# Antibody variants against an HI1506-related protein

The target is an HI1506-related protein from Thermodesulfobacteriota, possibly a single domain of it.

Target sequence: MIKITSKKAGFRRCGIAHPTTATEYPDGKFTEKQLKQLQAEPMLVIEVIAGEPDTGDDAKVSTAKELIALIEQAETVEELNALLPEGEKRTTVLEAYKKRGEDLTTAAE

Starting Fv, numbered sequentially along each chain: VH: EVQLVESGGGLVKPGGSLKLSCAASGFTFKKYDMSWVRQSPEKRLEWVATIMYFRDFTYYPDSVKGRFTISRDNAKNTLYLQMSSLRSDDTAIYYCTRDGSFDDPEYYWGQGTILTVSS VL: DIVVTQSPKFMSTSAGDRVSITCKARQDIEKYLNWYQQKPGQSPKLLIYRASNRNTGVPDRFTGSGSGTDFTLTISSVQSEDVADYFCQQLYTVDLTFGAGTKLELK

Structure prediction before any mutation:
Amino acid sequence: MIKITSKKAGFRRCGIAHPTTATEYPDGKFTEKQLKQLQAEPMLVIEVIAGEPDTGDDAKVSTAKELIALIEQAETVEELNALLPEGEKRTTVLEAYKKRGEDLTTAAE
Amino acid sequence: EVQLVESGGGLVKPGGSLKLSCAASGFTFKKYDMSWVRQSPEKRLEWVATIMYFRDFTYYPDSVKGRFTISRDNAKNTLYLQMSSLRSDDTAIYYCTRDGSFDDPEYYWGQGTILTVSS
Amino acid sequence: DIVVTQSPKFMSTSAGDRVSITCKARQDIEKYLNWYQQKPGQSPKLLIYRASNRNTGVPDRFTGSGSGTDFTLTISSVQSEDVADYFCQQLYTVDLTFGAGTKLELK
């Protein structure tokens, strides 16, 4: 079992937007290469725990409301793009993404 | 004052290709999602493509995916639809739309351009 | 695809009558449903956005209601200029889908 906590809301690595609350993943969720990348990331706190929850994908998928909140707090276009799930189709999420992206590209005033 | 003017429709044989254009005016083009929606001879409305304004993400239904390509030129305020491998059931009026957003919910439709695919 | 089912397909009524058109979504789409009016020879025009908000210039006799899966467009007193096709559209996802349409005629 791997427990991951992001120091920054919505920091994406290995296809997942990591919340600031500790999230548990089963062994085998990440490849060895991905695990090395996660462990090297200074924005993530990684704990590898022996013994773990036994059910498949224990990580909660962010609701639209939760995802929108993370999107609205993104501070760079890179961070923003990392938050958007592949194949996201919900118009509320996409609207928040576009609005935040426009704000970030015009932030210089 | 929002105006959308489609052009480029015509008569095409099955397997053919055609590119539609939509000239837009009266709004800040680059701040809006744009779509193509078609209306069959039976009056059925079918969405066929969307392009988002921020990252130019594109979306298509399975019925046209791989055959149609939506694109935009923000400098020319013009929306395009490149169509290929045309079939008789692509026969329709093709409308350009300026899609609504949360801040501006109005959907504007052009007058349409007619595509006929007939052998 | 989120299927939306529109009924009735045809409606013949008298001027001044109250009429209702129903749109049912196969899944919960919250309030993300628009209504359009298409008069003969014209392109569609937005009547109602987000289930219940009248677009600018739309007469008060047009009312949208509902949320979730069941939506209704009501015309409280039909006028001759209301002869048109009416369509609902879900916008909960970018894979937009339309109802099959309702043709409104006067007797």

Every structure and binding outcome here comes from prediction, and none has been measured.

## VH Tyr53Asp, Arg55Gly, Phe102Leu and Asp103Arg

In CDR-H2, Tyr53 lies against target Lys98, while Arg55 hydrogen-bonds to target Asn81 and leans on Tyr97. In CDR-H3, Phe102 touches target Glu95 and Asp103 forms a salt bridge with Lys99. Swapping all four is predicted to be severely damaging against the baseline, our starting design. No reliable pose emerges. Trimmed side chains and an arginine facing a lysine are both plausible causes.

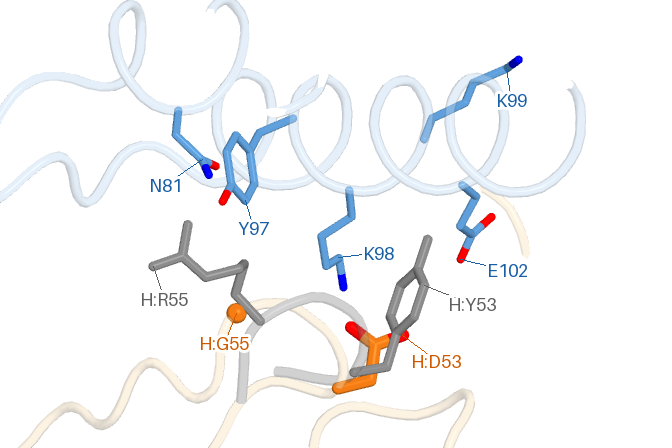
VH Tyr53Asp and Arg55Gly near target Asn81, Tyr97 and Lys98, with old side chains gray, new ones orange and target residues blue. Each close-up shows one of several predicted models, with close polar atoms joined by dashes; a bond that most other predictions lack is treated as absent in the text.

## VH Ser101Asp and Asp103Ser, VL Val94Ile and Asp95Pro

VH Ser101 grazes target Glu95, and VH Asp103 pairs with Lys99. In CDR-L3, Val94 bonds backbone to backbone with target Lys89 and touches it and Leu94, while VL Asp95 salt-bridges Lys89. Predicted affinity is lower. Both salt bridges go, VL Ile94 keeps the backbone bond but loses target Leu94, and VH Asp101 sits near a like charge, Glu95. Poorer electrostatics probably contribute.

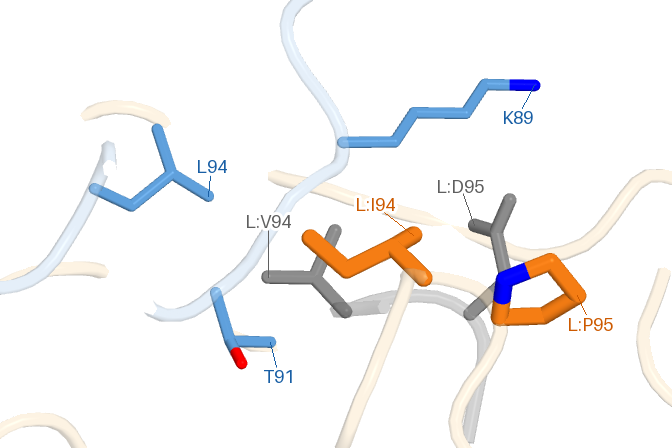
VL Val94Ile and Asp95Pro beside target Lys89, Thr91 and Leu94.

## VH Asp33Tyr and VL Tyr92Asn

Asp33, in CDR-H1, packs against target Lys98 and forms a salt bridge with it. Tyr92, in CDR-L3, uses its backbone to hydrogen-bond to target Thr91. The pair is predicted to weaken binding sharply, and the complex cannot be placed with confidence. I suspect VH position 33, where a bulky neutral ring replaces the lysine's counter-charge, although the VL swap may contribute.

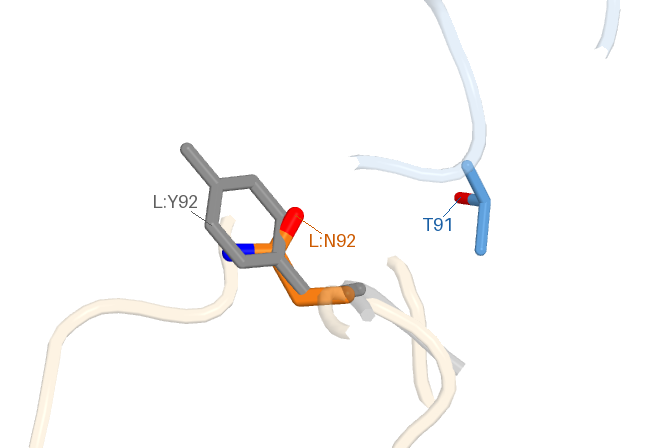
VL Tyr92Asn near target Thr91, with the variant overlaid on the baseline pose.

## VH Asp33Tyr and Asp103Arg

These two aspartates pair with neighbors on a target helix, Lys98 and Lys99 respectively. This variant is far inferior by the score and has no trustworthy pose. Removing two acids and adding a base likely makes the Fv a poor electrostatic match for those lysines.

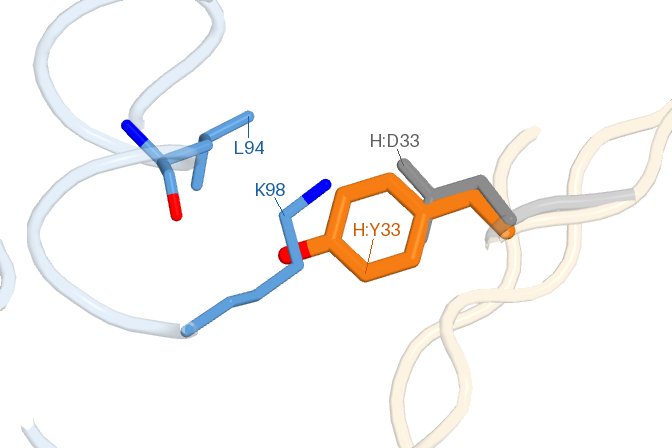
VH Asp33Tyr near target Leu94 and Lys98, with the variant superimposed on the baseline pose.

## VH Lys31Tyr and VL Tyr32Met

Lys31, in CDR-H1, salt-bridges target Glu102, and Tyr32, in CDR-L1, rests on target Thr92. The swaps are predicted to be tolerated, with no real change, so the baseline stays. VH Tyr31 now packs against Glu102 and VL Met32 still meets Thr92. Apparently packing can stand in for this particular charge pair.

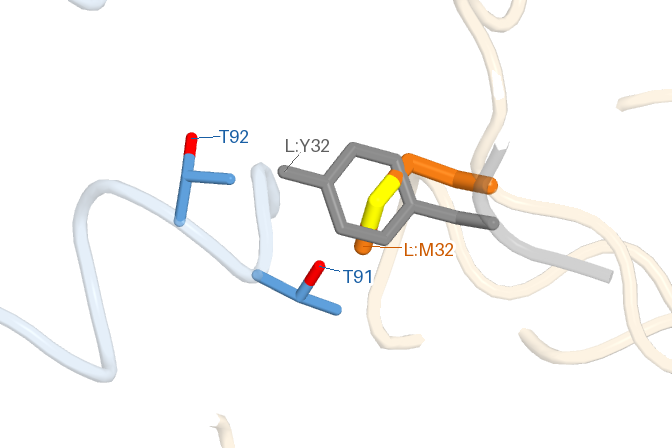
VL Tyr32Met beside target Thr91 and Thr92.

## VH Asp33Asn, Phe54Leu and Arg55Thr, VL Tyr92Trp

VH Asp33 pairs with target Lys98, and Phe54, in CDR-H2, lies across the helix at Tyr97, Lys98 and Gly101. VH Arg55 reaches target Asn81 and Tyr97, and the VL Tyr92 backbone holds Thr91. The combination is predicted to diminish binding greatly, leaving no dependable pose. Asparagine keeps aspartate's size without its charge, which hints that the charge matters, but the lost VH Phe54 ring is another candidate.

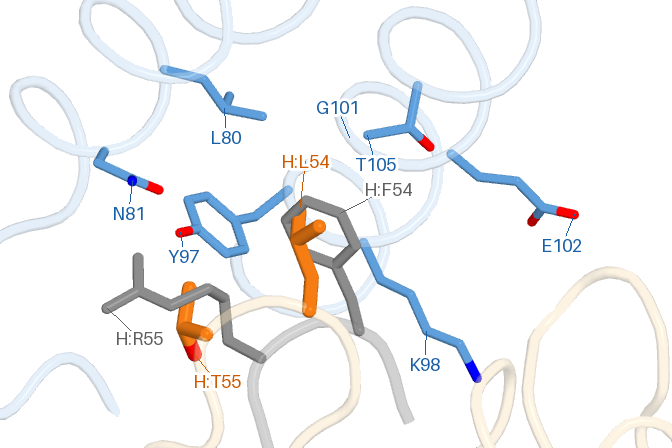
VH Phe54Leu and Arg55Thr near target Asn81, Tyr97, Lys98 and Gly101.

## VL Tyr32Ile and Thr93Phe

Tyr32 covers target Thr92, while Thr93, in CDR-L3, touches Lys89 in a target loop. Predicted affinity is essentially unchanged, and neither swap is kept. VL Ile32 only brushes target Thr91 and Thr92, whereas VL Phe93 spreads over Lys89 and Arg90. Either the loss and gain cancel or neither side chain matters much.

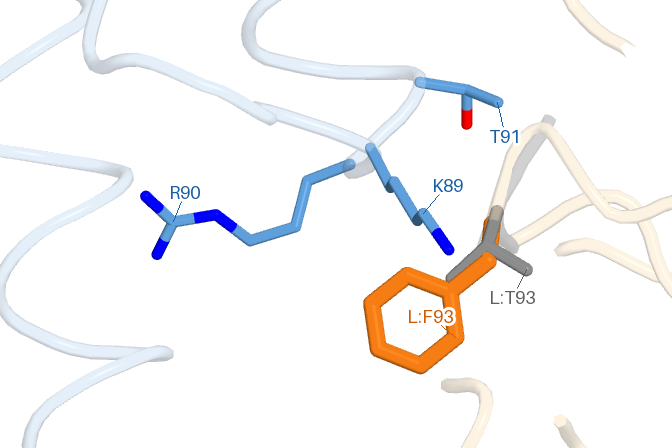
VL Thr93Phe alongside target Lys89, Arg90 and Thr91.

## VH Asp33Asn and Ser101Leu, VL Leu91Phe and Tyr92Pro

VH Asp33 holds target Lys98, VH Ser101 skims Glu95, and both CDR-L3 residues hydrogen-bond to target Thr91 through their backbones. Predicted affinity is much lower. The Thr91 bonds survive, but neither new VH residue makes a lasting contact. The pose shifts, separating VH Lys31 from target Glu102 and VH Met52 from Tyr97 and Lys98. Losing the acid at VH 33 may loosen the grip on that helix.

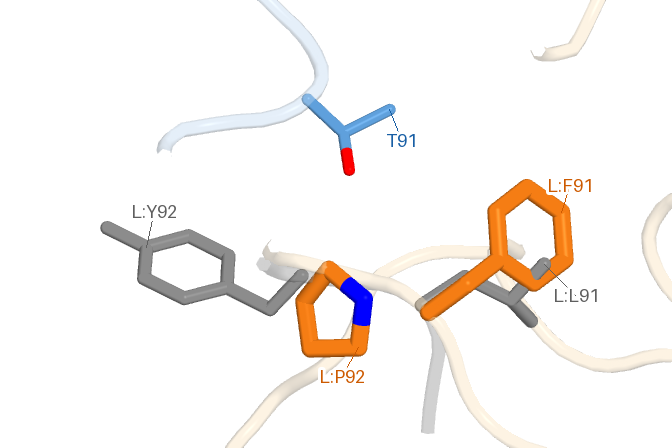
VL Leu91Phe and Tyr92Pro next to target Thr91.

## VH Arg55Gln, Phe57Ile and Phe102Leu, VL Lys31Asn

VH Arg55 contacts target Asn81 and Tyr97; Phe57, also in CDR-H2, touches Leu84 and Tyr97; and VH Phe102 meets Glu95. Lys31, in CDR-L1, has no stable partner. This set is predicted to strengthen binding and becomes the baseline.

VH Gln55 keeps the Asn81 hydrogen bond and packs against that residue, VH Ile57 retains only Tyr97, and VH Leu102 still meets Glu95. VL Asn31 remains free. Nearby, VH Phe54 gains target Leu80, and VH Tyr59 gains a hydrogen bond to the Glu88 backbone. Smaller side chains may let CDR-H2 settle better, and shedding two positive charges may suit this lysine-rich surface, though no swap is isolated.

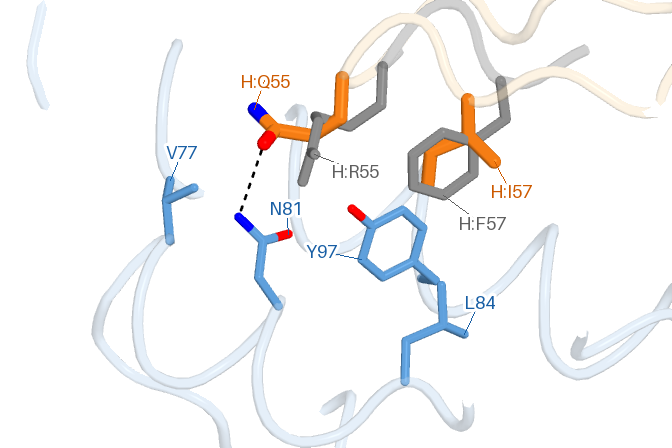
VH Arg55Gln and Phe57Ile near target Val77, Asn81, Leu84 and Tyr97.

## VH Met52Leu and Asp103Ser

Met52, in CDR-H2, now packs against target Tyr97 and Lys98, and Asp103 still pairs with Lys99. The variant is superior by the score, and both swaps enter the baseline. VH Leu52 touches only Lys98, and VH Ser103 has no steady partner, so the contacts do not explain the gain. The Lys99 salt bridge is evidently dispensable here.

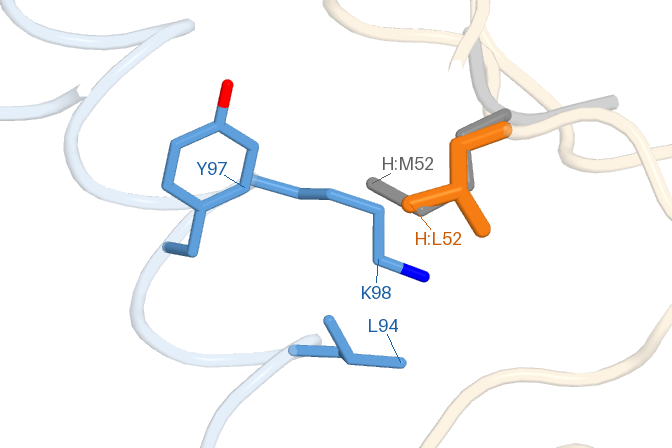
VH Met52Leu beside target Leu94, Tyr97 and Lys98.

## VH Tyr53Trp and VL Glu30Gly

VH Tyr53 rests on target Lys98, while Glu30, in CDR-L1, makes no consistent contact. The pair is predicted to leave binding about where it was and is not adopted. The larger tryptophan ring extends to target Glu102, but VH Leu52 loses Lys98, perhaps an even trade. VL Gly30 finds no partner.

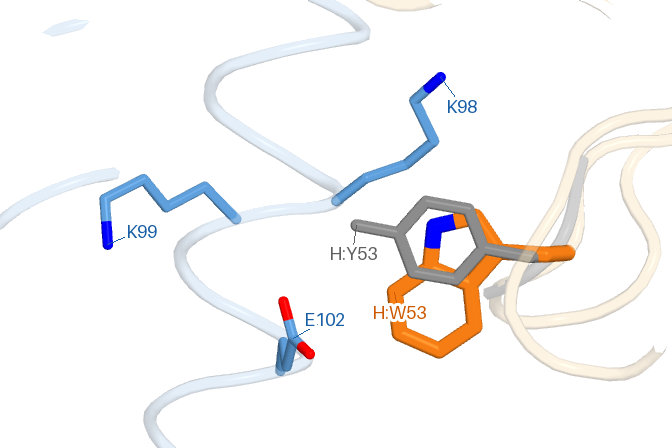
VH Tyr53Trp near target Lys98, Lys99 and Glu102.

## VH Leu52Met, Asp56Asn, Gly100Pro and Pro105Tyr

Of these, only Leu52 steadily touches the target, at Lys98; Asp56 lies in CDR-H2 and the other two in CDR-H3. The swaps are predicted to be heavily damaging. VH Met52 regains target Tyr97, and VH Tyr53 picks up Glu102, but VH Asp33 and Phe54 stop packing against Lys98. The other three new residues remain out of contact. Adding one proline and removing another could reshape CDR-H3 and disturb the interface indirectly.

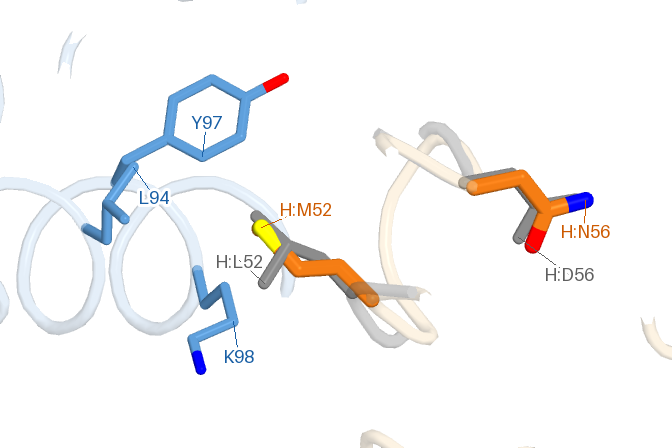
VH Leu52Met and Asp56Asn with target Leu94, Tyr97 and Lys98.

## VH Glu106Gly and VL Glu30Gly

Neither glutamate, one in CDR-H3 and one in CDR-L1, has a regular target partner. Removing both is predicted to be neutral, and the baseline stands. The glycines make no steady contacts either, suggesting that acids away from the contact surface add little.

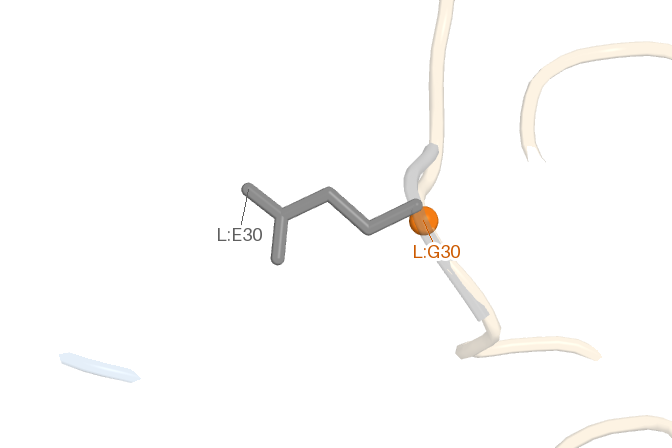
VL Glu30Gly, with no target residue near enough to draw.

## VH Leu52Met and Gln55Arg

Leu52 touches target Lys98 and Gln55 hydrogen-bonds to Asn81. Restoring the starting residues is predicted to weaken binding. VH Met52 adds packing on target Tyr97, and VH Arg55 bonds to both Asn81 and Tyr97, yet VH Tyr59 stops packing against Glu88 and Lys89. The longer side chains may draw CDR-H2 off that loop, though their separate effects are unknown.

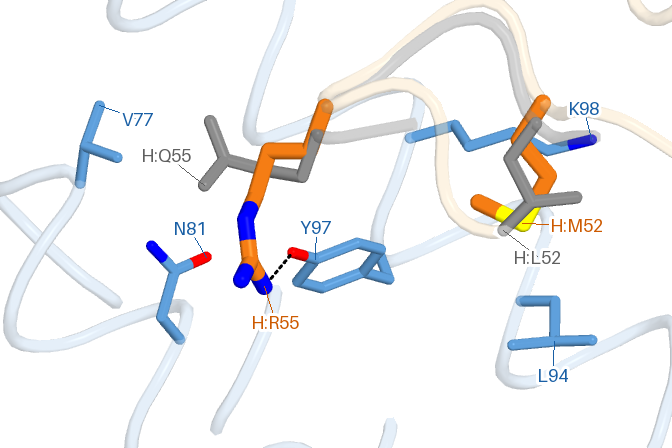
VH Leu52Met and Gln55Arg near target Asn81, Tyr97 and Lys98.

## VH Asp33Tyr and Gln55Asn

Asp33 packs and pairs with target Lys98, despite lying close to the like-charged Glu95, and Gln55 bonds to Asn81. Predicted affinity is far lower, with no credible pose. The shorter asparagine might miss target Asn81, but the likelier cause is losing VH Asp33, a feature this variant shares with several large drops.

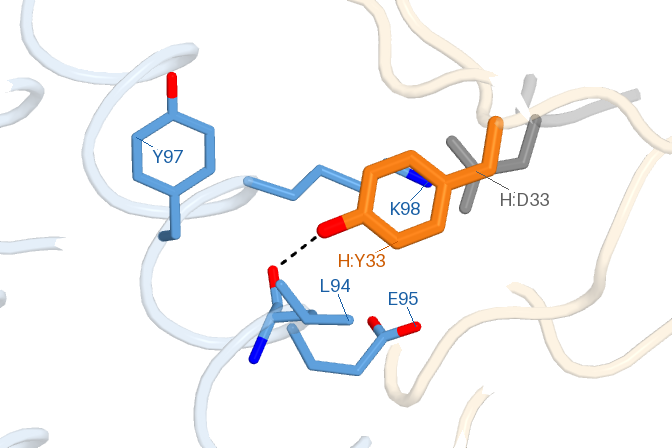
VH Asp33Tyr among target Leu94, Glu95, Tyr97 and Lys98.

## VH Tyr53Trp and VL Thr93Ile

VH Tyr53 meets target Lys98 and VL Thr93 meets Lys89. These swaps are predicted to be tolerated without benefit, so neither goes forward. The tryptophan again adds target Glu102 and the isoleucine keeps Lys89, while VH Tyr59 loses its contact with that lysine. Both sites seem to have room for extra bulk.

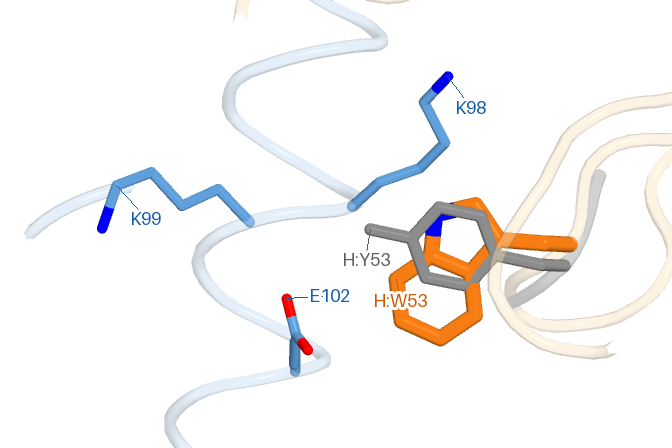
VH Tyr53Trp against target Lys98, Lys99 and Glu102.

## VH Phe54Ser and Leu102Asn

Phe54 by now spans two target helices, touching Val77, Leu80, Tyr97, Lys98 and Gly101, and Leu102 lies on Thr92 and Glu95. The polar replacements are predicted to diminish binding substantially. The pose moves, VH Ser54 merely grazes Tyr97 and Lys98, and VH Asn102 keeps only Glu95. Uncovering the largely nonpolar patch beneath the phenyl ring is probably the main cost.

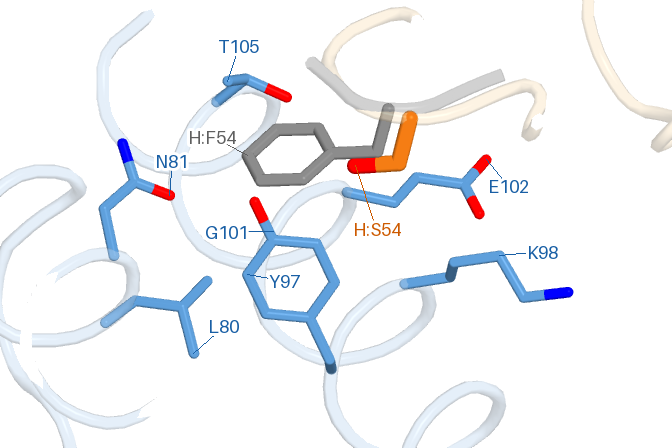
VH Phe54Ser near target Leu80, Tyr97, Lys98 and Gly101.

## VH Ile57Met and Tyr59Phe

In CDR-H2, Ile57 touches target Tyr97, while Tyr59 hydrogen-bonds to the Glu88 backbone and packs against Glu88, Lys89 and Leu94. The variant is level with the baseline by the score and is not kept. Lacking the hydroxyl, VH Phe59 retains only target Leu94, but VH Met57 reaches Leu84 as well as Tyr97, and VH Leu102 gains Thr91. The added packing may offset the lost bond.

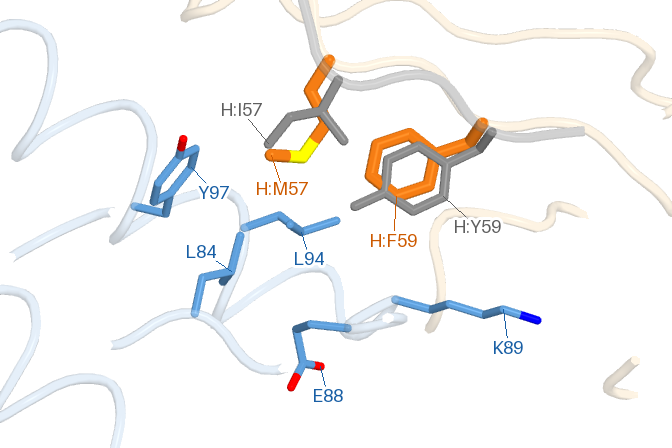
VH Ile57Met and Tyr59Phe beside target Leu84, Glu88, Lys89, Leu94 and Tyr97.

## The resulting design

The best design carries VH Met52Leu, Arg55Gln, Phe57Ile, Phe102Leu and Asp103Ser, plus VL Lys31Asn. Its predicted affinity is much higher than the starting design's, and the modelled interface is moderately confident.

Final sequence: VH: EVQLVESGGGLVKPGGSLKLSCAASGFTFKKYDMSWVRQSPEKRLEWVATILYFQDITYYPDSVKGRFTISRDNAKNTLYLQMSSLRSDDTAIYYCTRDGSLSDPEYYWGQGTILTVSS VL: DIVVTQSPKFMSTSAGDRVSITCKARQDIENYLNWYQQKPGQSPKLLIYRASNRNTGVPDRFTGSGSGTDFTLTISSVQSEDVADYFCQQLYTVDLTFGAGTKLELK

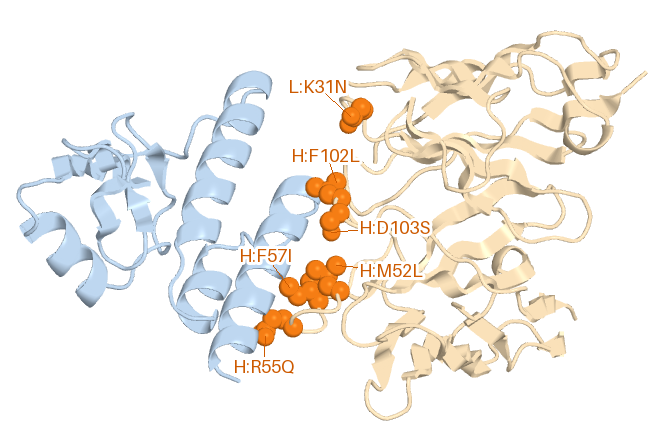
The whole final complex, with the target pale blue, the binder pale orange and side chains that differ from the start as orange spheres.

## What this target wants from a binder

The predictions favor an acid at VH 33, paired with target Lys98, and a large hydrophobic ring at VH 54, covering Val77, Leu80, Tyr97 and Gly101. Every variant replacing either fares far worse, although always alongside other swaps. Around them, the favored arrangement has VH Leu52 and an aromatic VH 53 against target Lys98, a neutral VH Gln55 bonding to Asn81, and aliphatic residues at VH 57 and 102.

CDR-L3 holds target Lys89 and Thr91 largely through backbone hydrogen bonds from VL 91, 92 and 94, so its conformation is worth preserving, probably along with the VL Asp95 salt bridge to Lys89. VH 31, VL 32 and VL 93 accept other side chains, and VH 103 does not need an acid.

The predictions argue, always from combined swaps, against arginine facing target Lys99, a further acid beside Glu95, small polar residues at VH 54 and 102, and moving prolines within CDR-H3. Extra contacts in one place do not reliably raise predicted affinity, as they often come with losses next door.